Engineer: The target is the chloroplast ribosomal protein bS20c from red algae: MAKNLSAIKRIKTSERNRLINRKYKSVVKTLTKRCLMNIENLENSNLNDVQLSISQVYSKIDKAIKKGAFHPNTGARKKARLARIFAYAQKQQN

The starting nanobody, numbered sequentially along its chain, is: EVQLVESGGGVVQPGGSLRLSCVASRIDVSEYGLAWYRQTPGNQRDWLATIYFEDYRNYADSVKGRFTVSRDNAKNTVYLQMNSLRPEDTALYYCRDFLGKYWGQGTLVTVSS

Predicted starting complex, target first:
């Protein structure tokens, strides 16, 4: 009885963690795609809106790290790449 | 300066397929990405698809499901696989570096019977 309940609890916890990770990864992916599209159209965009979309990605990455969906190093690399691309896009404007 | 060379255009029947290539120099396509556009006479260039870092991809609604963008990092090349081609896909196709103003010379695709 007790061993069976403990195994059932571990299975349910693992399933919940998988769903949480999938949800956070999906949201980060969607926000990143939108952000990249905004950066791509920087010359025709409001700079504040582009910066807001970057901030939204950063915020969601941070939440995903807190929930265990990303390792902190993975999150840092994703943020750094997005910042580099934004800096490159701004340089091309001038 | 960034250099982009498109190839793979040609004449194809409706319903057919073509794969276009864009070879890039002086930009790392794995880090920055490339976009595909097309142009008909007298019109502005229309965006079709972009591939970004980590293989994020965006498509215009008009080609979603028929066109697929992909990349070969070893060749610094981006591809546009075009399936189920229609006469309205007839155009000069260009690649563009994702973030800059550099364009290739274009490759012509003609879809007719």
């Amino acid at each position: 009885m007790a061993k069976n309940l403990s195994a059932i609890k571990r299975i349910k916890t693992s399933e919940r963690n998988r769903l949480i990770n999938r949800k956070y990864k999906s949201v980060v992916k969607t926000l990143t795609k939108r952000c990249l599209m905004n950066i791509e159209n920087l010359e025709n965009s409001n700079l504040n809106d582009v910066q807001l979309s970057i901030s939204q990605v950063y915020s969601k990455i941070d939440k995903a790290i807190k929930k265990g969906a990303f390792h902190p190093n993975t999150g840092a690399r994703k943020k750094a790449r997005l910042a580099r691309i934004f800096a490159y896009a701004q340089k091309q404007q001038n | 300066e960034v250099q982009l060379v498109e190839s793979g255009g040609g004449v194809v029947q409706p319903g057919g397929s073509l794969r276009l290539s864009c070879v890039a120099s002086r930009i790392d396509v794995s880090e920055y990405g490339l976009a595909w556009y097309r142009q008909t006479p007298g019109n502005q260039r229309d965006w079709l698809a972009t591939i970004y870092f980590e293989d994020y991809r965006n498509y215009a609604d008009s080609v979603k499901g028929r066109f697929t963008v992909s990349r070969d990092n070893a060749k610094n090349t981006v591809y546009l696989q075009m399936n189920s081609l229609r006469p309205e896909d007839t155009a000069l196709y260009y690649c563009r570096d994702f973030l800059g103003k550099y364009w290739g010379q274009g490759t012509l695709v003609t879809v007719s019977s």

How does it sit?

Analyst: It lies against a helical face of the target. Its CDR2 covers target Lys29 to Glu40 and reaches Lys78 and Arg81, CDR1 meets Arg81, Arg84 and Tyr88, and CDR3 rests on residues including Leu36, Ile39, Ile85 and Tyr88. Framework Trp47 touches target Met37. All structures and binding effects here are computational judgments from a model, not measurements.

Engineer: Each replacement is in the nanobody, and the residues it contacts are the target's. Each mutant is compared with the template, the best design so far. What does Leu99Asp do in CDR3, where leucine lies against Ile39, Tyr88 and Ala89?

Analyst: It is predicted to bind far worse, and the model cannot place it reliably. A carboxylate probably pays heavily for shedding water against this hydrophobic patch.

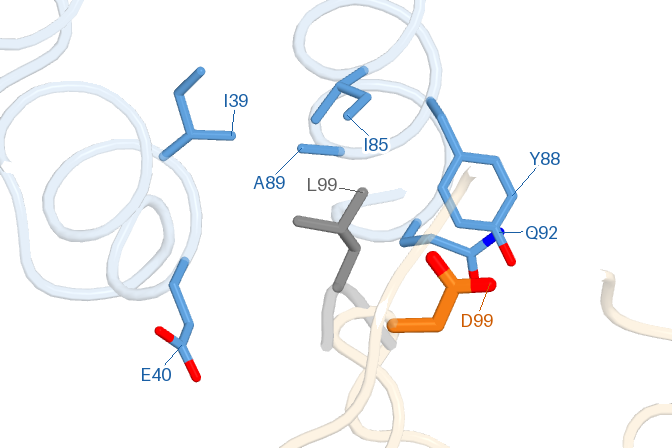
Leu99Asp overlaid on the template's pose near Ile39, Tyr88 and Ala89, with the old side chain gray, the new one orange and target residues blue. Throughout, dashed lines are the polar contacts of just the one model drawn; the description keeps to bonds found in a majority of the models.

Engineer: Tyr56 in CDR2 spans Lys29, Thr32, Lys33 and Leu36. What about Tyr56Val?

Analyst: It ranks about the same, so the template stays. Valine keeps only Lys33, while the binder's Phe53 picks up Thr32. The large ring seems dispensable.

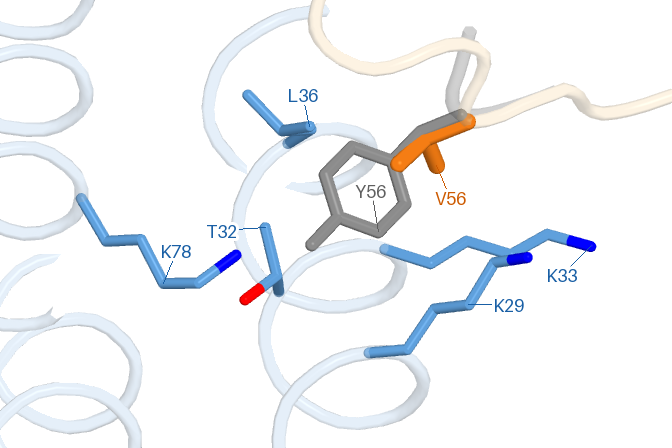
Tyr56Val beside Lys29, Thr32, Lys33 and Leu36.

Engineer: And Tyr32Gln, in CDR1, where the ring leans on Tyr88?

Analyst: The modelled interaction is essentially unchanged, and tyrosine stays. Glutamine only grazes Tyr88, suggesting that this ring contact contributes little here.

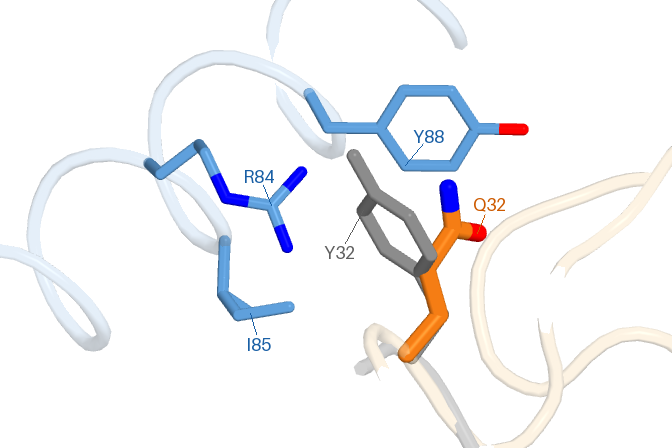
Tyr32Gln near Arg84, Ile85 and Tyr88.

Engineer: Take Asn58Asp + Phe98Leu. Asn58 in CDR2 hydrogen-bonds to the Lys33 backbone and touches Met37; Phe98 in CDR3 contacts Leu36, Glu40 and Ile85.

Analyst: The pair is predicted to destabilize the complex severely, leaving no dependable pose. Aspartate lacks the amide's hydrogen-bond donor and leucine is smaller than phenylalanine, so either could be responsible.

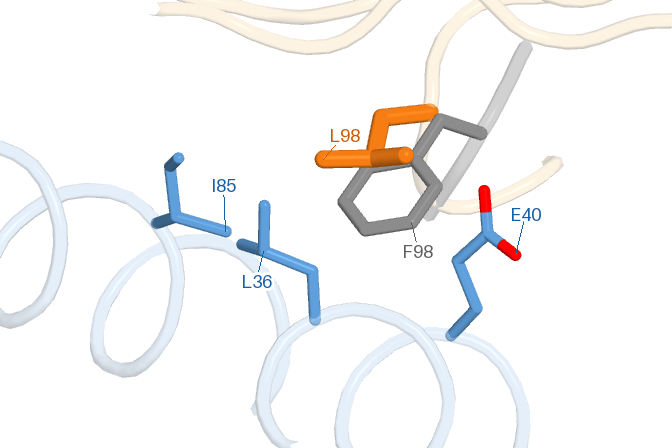
Phe98Leu near Leu36, Glu40 and Ile85.

Engineer: What if Phe98Ile alone replaces that ring against Leu36, Glu40 and Ile85?

Analyst: The modelled interaction gets weaker. Isoleucine keeps Glu40 but loses both hydrophobic partners. Being greasy is apparently insufficient without the ring's reach.

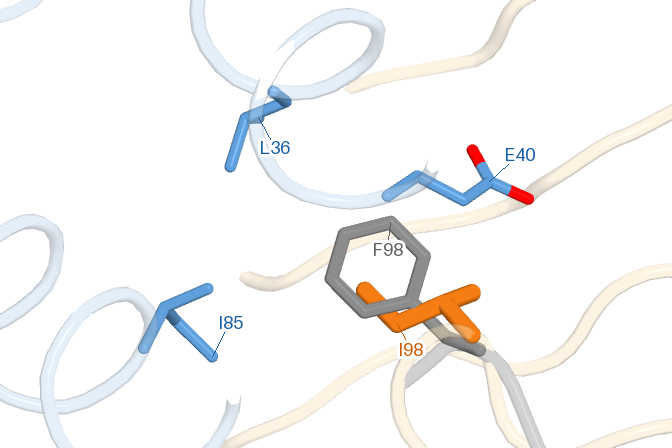
Phe98Ile beside Leu36, Glu40 and Ile85.

Engineer: Glu54 in CDR2 forms salt bridges with Lys78 and Arg81, and Asp97 in CDR3 just brushes Tyr88. How does Glu54Gly + Asp97Pro fare?

Analyst: It ranks worse, and its placement is uncertain. Glycine cannot make those salt bridges, and proline may distort CDR3, but the effects cannot be separated.

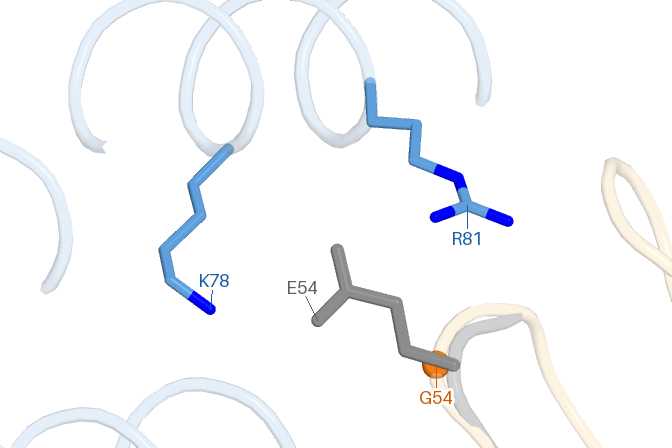
Glu54Gly near Lys78 and Arg81.

Engineer: And Glu54Val + Asn58Gly, at the salt bridges to Lys78 and Arg81 and the contacts with Lys33 and Met37?

Analyst: Binding is predicted to be much worse, with no trustworthy pose. Both polar side chains are gone, plausibly freeing CDR2 from its anchors, though neither change can be blamed alone.

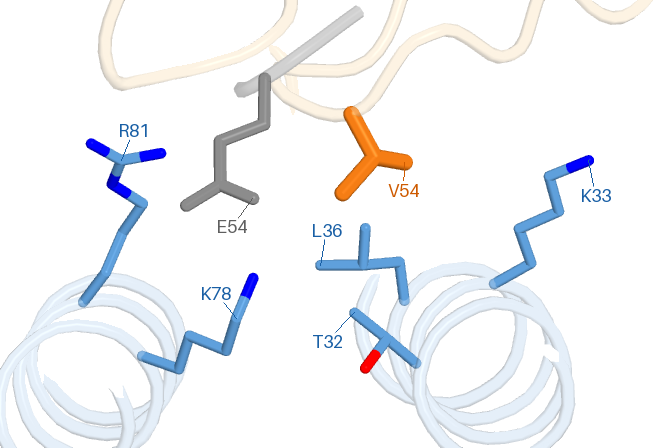
Glu54Val with Lys33, Leu36, Lys78 and Arg81.

Engineer: Phe53 in CDR2 nestles against Leu36, Arg81 and Ile85. What does Phe53Tyr do?

Analyst: It is predicted to bind better and becomes the template. Tyrosine keeps the same partners, while the binder's Phe98 loses Ile85. A hydroxyl may suit the polar surroundings of Arg81, but no new hydrogen bond appears, so the contacts leave the gain unexplained.

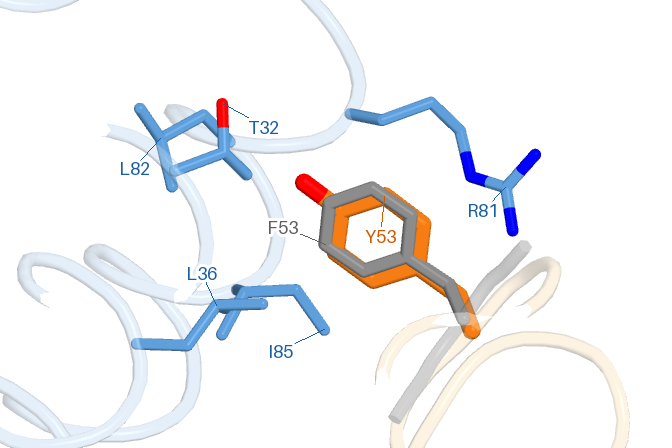
Phe53Tyr among Leu36, Arg81 and Ile85.

Engineer: Consider Glu31Asp + Asn58Glu. Glu31 in CDR1 pairs with Arg81 and Arg84, and Asn58 holds the Lys33 backbone beside Met37.

Analyst: This mutant ranks far below the template. Asp31 retains its salt bridges. Glu58 gains one with Lys33 and still touches Met37, but the backbone hydrogen bond disappears. The binder's Thr50 also loses Glu40, and its Tyr56 loses Leu36. That suggests a shifted CDR2, which an extra charge pair fails to offset, although neither replacement is isolated.

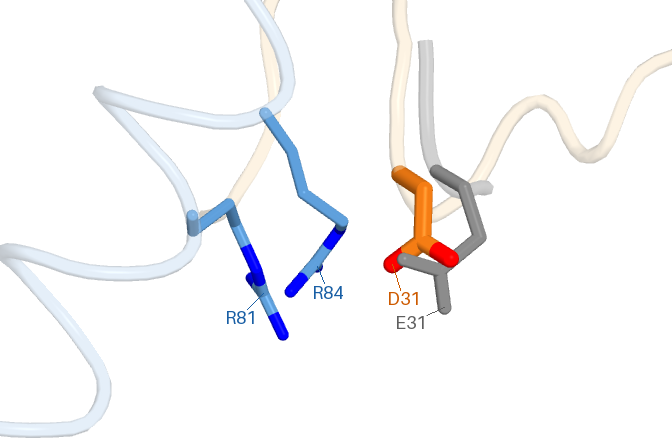
Glu31Asp facing Arg81 and Arg84.

Engineer: What about Tyr56Pro, at the ring lying across Lys29, Thr32, Lys33 and Leu36?

Analyst: The modelled interaction gets much weaker. Proline touches only Lys33, and the binder's Tyr52 gains Met37. Valine loses the same contacts without a penalty, so the likelier cause is proline's constraint on the loop backbone.

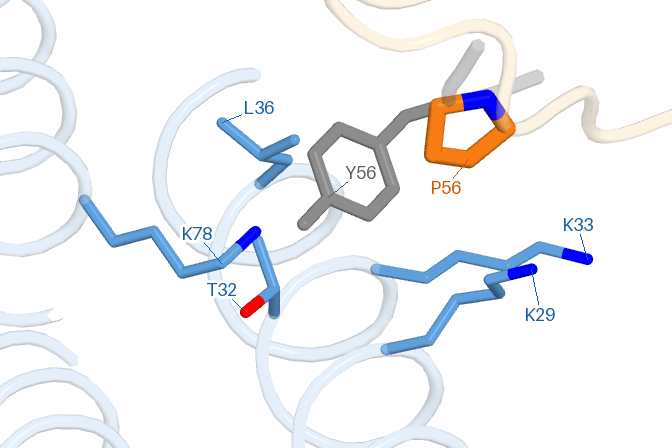
Tyr56Pro beside Lys29, Thr32, Lys33 and Leu36.

Engineer: Glu54Asp shortens the acid that pairs with Lys78 and Arg81. What happens?

Analyst: It is predicted to destabilize the complex greatly, and no convincing pose emerges. The charge is unchanged, so glutamate's extra methylene is probably needed to reach those partners.

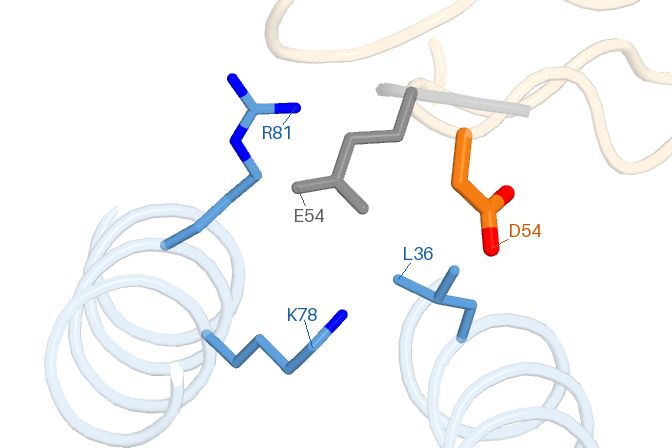
Glu54Asp near Leu36, Lys78 and Arg81.

Engineer: How about Tyr56Leu + Arg57Ile in CDR2? Tyr56 covers Lys29, Thr32, Lys33 and Leu36, while Arg57 now hardly meets Lys33.

Analyst: Together they are predicted to stabilize the complex, and both enter the template. Leucine keeps the ring's partners, and Ile57 makes a backbone hydrogen bond to Lys33. The binder's Asp55 gains a salt bridge with Lys29, and its Trp47 regains Met37. Leucine may fit the lysines' hydrocarbon stems well, and removing arginine may ease repulsion from them. The credit belongs to the pair.

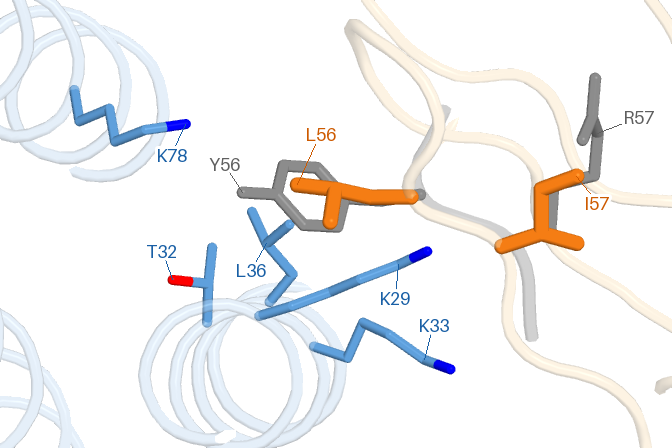
Tyr56Leu + Arg57Ile along Lys29, Thr32, Lys33 and Leu36.

Engineer: And Glu31Lys + Leu99Met? Glu31 has salt bridges to Arg81 and Arg84, and Leu99 sits on Ile39, Tyr88 and Ala89.

Analyst: The modelled interaction gets stronger, so this is the new template. Lys31 gives up the salt bridges and lies against Arg84. Met99 leaves Ile39, keeps Tyr88 and Ala89, and adds Glu40 and Gln92. The binder's Glu54 now also packs against Arg81, while its Tyr32 loses Ile85. Methionine's flexible length may help, but its share is unknown. The salt bridges from position 31 appear expendable in this combination.

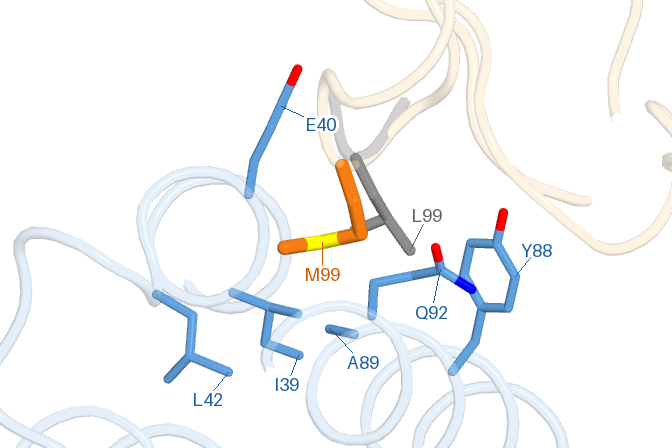
Leu99Met among Ile39, Glu40, Tyr88, Ala89 and Gln92.

Engineer: Tyr52 in CDR2 touches Leu36 and hydrogen-bonds to Glu40. What does Tyr52Arg give?

Analyst: A mutant that is predicted to bind worse. Arginine keeps Leu36 and forms a salt bridge with Glu40, but the binder's Thr50 loses Glu40 and its Asn58 loses the Lys33 backbone bond. The new charge pair seems to cost more in surrounding hydrogen bonds than it returns.

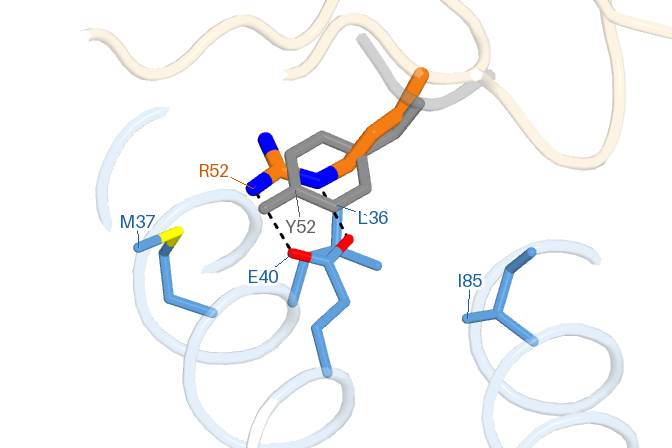
Tyr52Arg near Leu36, Met37 and Glu40.

Engineer: Take Tyr32Glu + Tyr53Phe. Tyr32 now rests on Arg84 and Tyr88, and Tyr53 on Leu36, Arg81 and Ile85.

Analyst: It ranks far worse. Glu32 finds no lasting partner, while Phe53 keeps the same ones. The binder's Phe98 gains Leu36, but Lys31 loses Arg84, Glu54 loses its packing on Arg81, and Leu56 loses Leu36. Undoing the earlier tyrosine gain probably contributes. Since glutamine is tolerated at 32 in the starting design, glutamate's charge may hurt too.

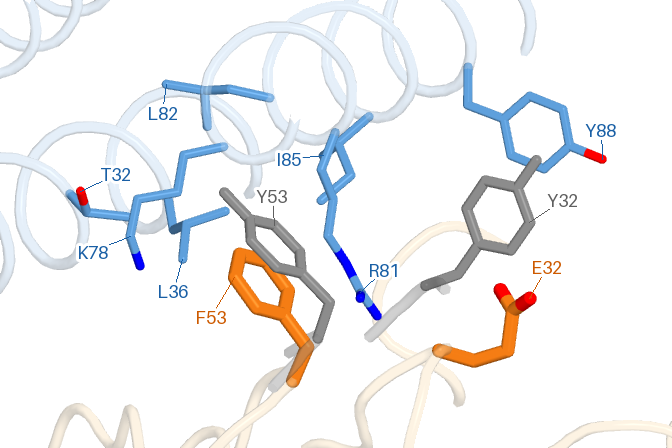
Tyr32Glu + Tyr53Phe near Leu36, Arg81, Ile85 and Tyr88.

Engineer: Gly33 in CDR1 makes only glancing contact with Ile85. What about Gly33Asp?

Analyst: Predicted binding is much worse, and the model settles on no reliable arrangement. There may be little room for a side chain, particularly a charged one beside isoleucine.

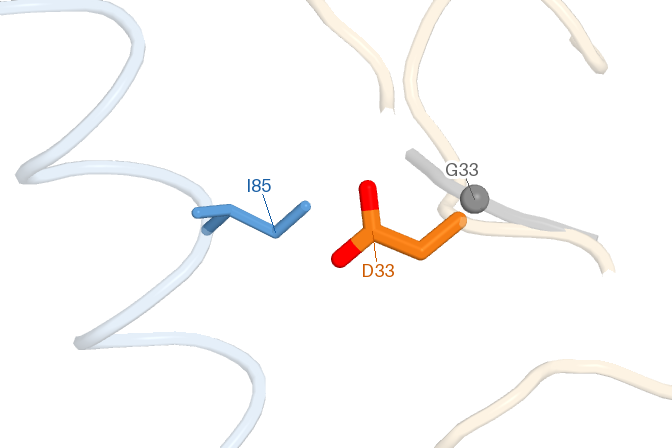
Gly33Asp overlaid on the template's pose near Ile85.

Engineer: And Tyr52Trp + Phe98Leu? Tyr52 contacts Leu36 and bonds to Glu40, while Phe98 now meets Ile39, Glu40 and Ile85.

Analyst: The modelled interaction weakens sharply. Tryptophan touches Leu36 and Ile85 but makes no hydrogen bond to Glu40, and Leu98 keeps only Glu40. The binder's Tyr32 regains Ile85, but Thr50 loses Glu40 and Leu56 loses Leu36. Both replacements could contribute, echoing the disrupted bonding with Arg52 and the reduced reach of Ile98.

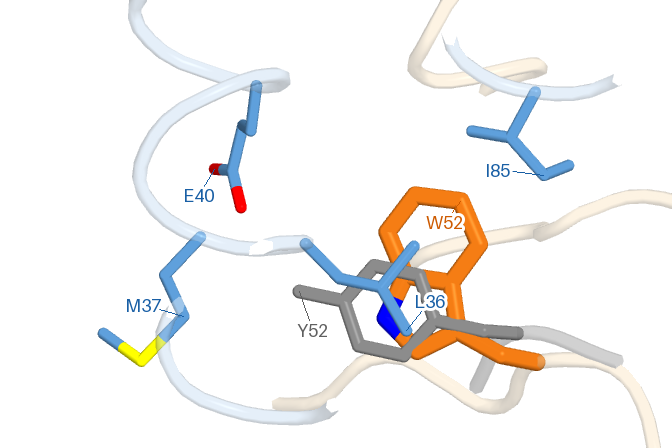
Tyr52Trp near Leu36, Glu40 and Ile85.

Engineer: Which design comes out best overall?

Analyst: The one carrying Glu31Lys + Phe53Tyr + Tyr56Leu + Arg57Ile + Leu99Met. It ranks far better than the start, with a confidently predicted interface: EVQLVESGGGVVQPGGSLRLSCVASRIDVSKYGLAWYRQTPGNQRDWLATIYYEDLINYADSVKGRFTVSRDNAKNTVYLQMNSLRPEDTALYYCRDFMGKYWGQGTLVTVSS

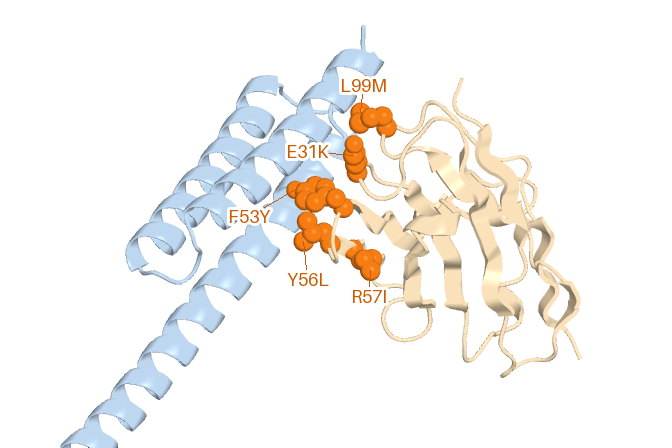
The final complex, with the target pale blue, the binder pale orange and side chains that differ from the start as orange spheres.

Engineer: So what does this target want from a binder?

Analyst: The predictions favor hydrophobic coverage of target Leu36, Ile85 and Tyr88, framed by precisely placed polar contacts. In the binder, that means tyrosine at 53, phenylalanine at 98 and a nonpolar side chain at 99, where methionine does well alongside Lys31. Thr50 and Tyr52 hydrogen-bond to target Glu40, and Glu54 reaches target Lys78 and Arg81. Leucine at 56 with isoleucine at 57 suits the stretch around target Lys29 and Lys33. Asn58 looks worth keeping for its backbone bond, though it is only ever replaced in pairs.

The predictions argue against aspartate at binder positions 33 and 99, a shorter acid at 54, proline at 56 and smaller side chains at 98. They also disfavor new salt bridges that come at the expense of the hydrogen bonds around target Glu40 and Lys33.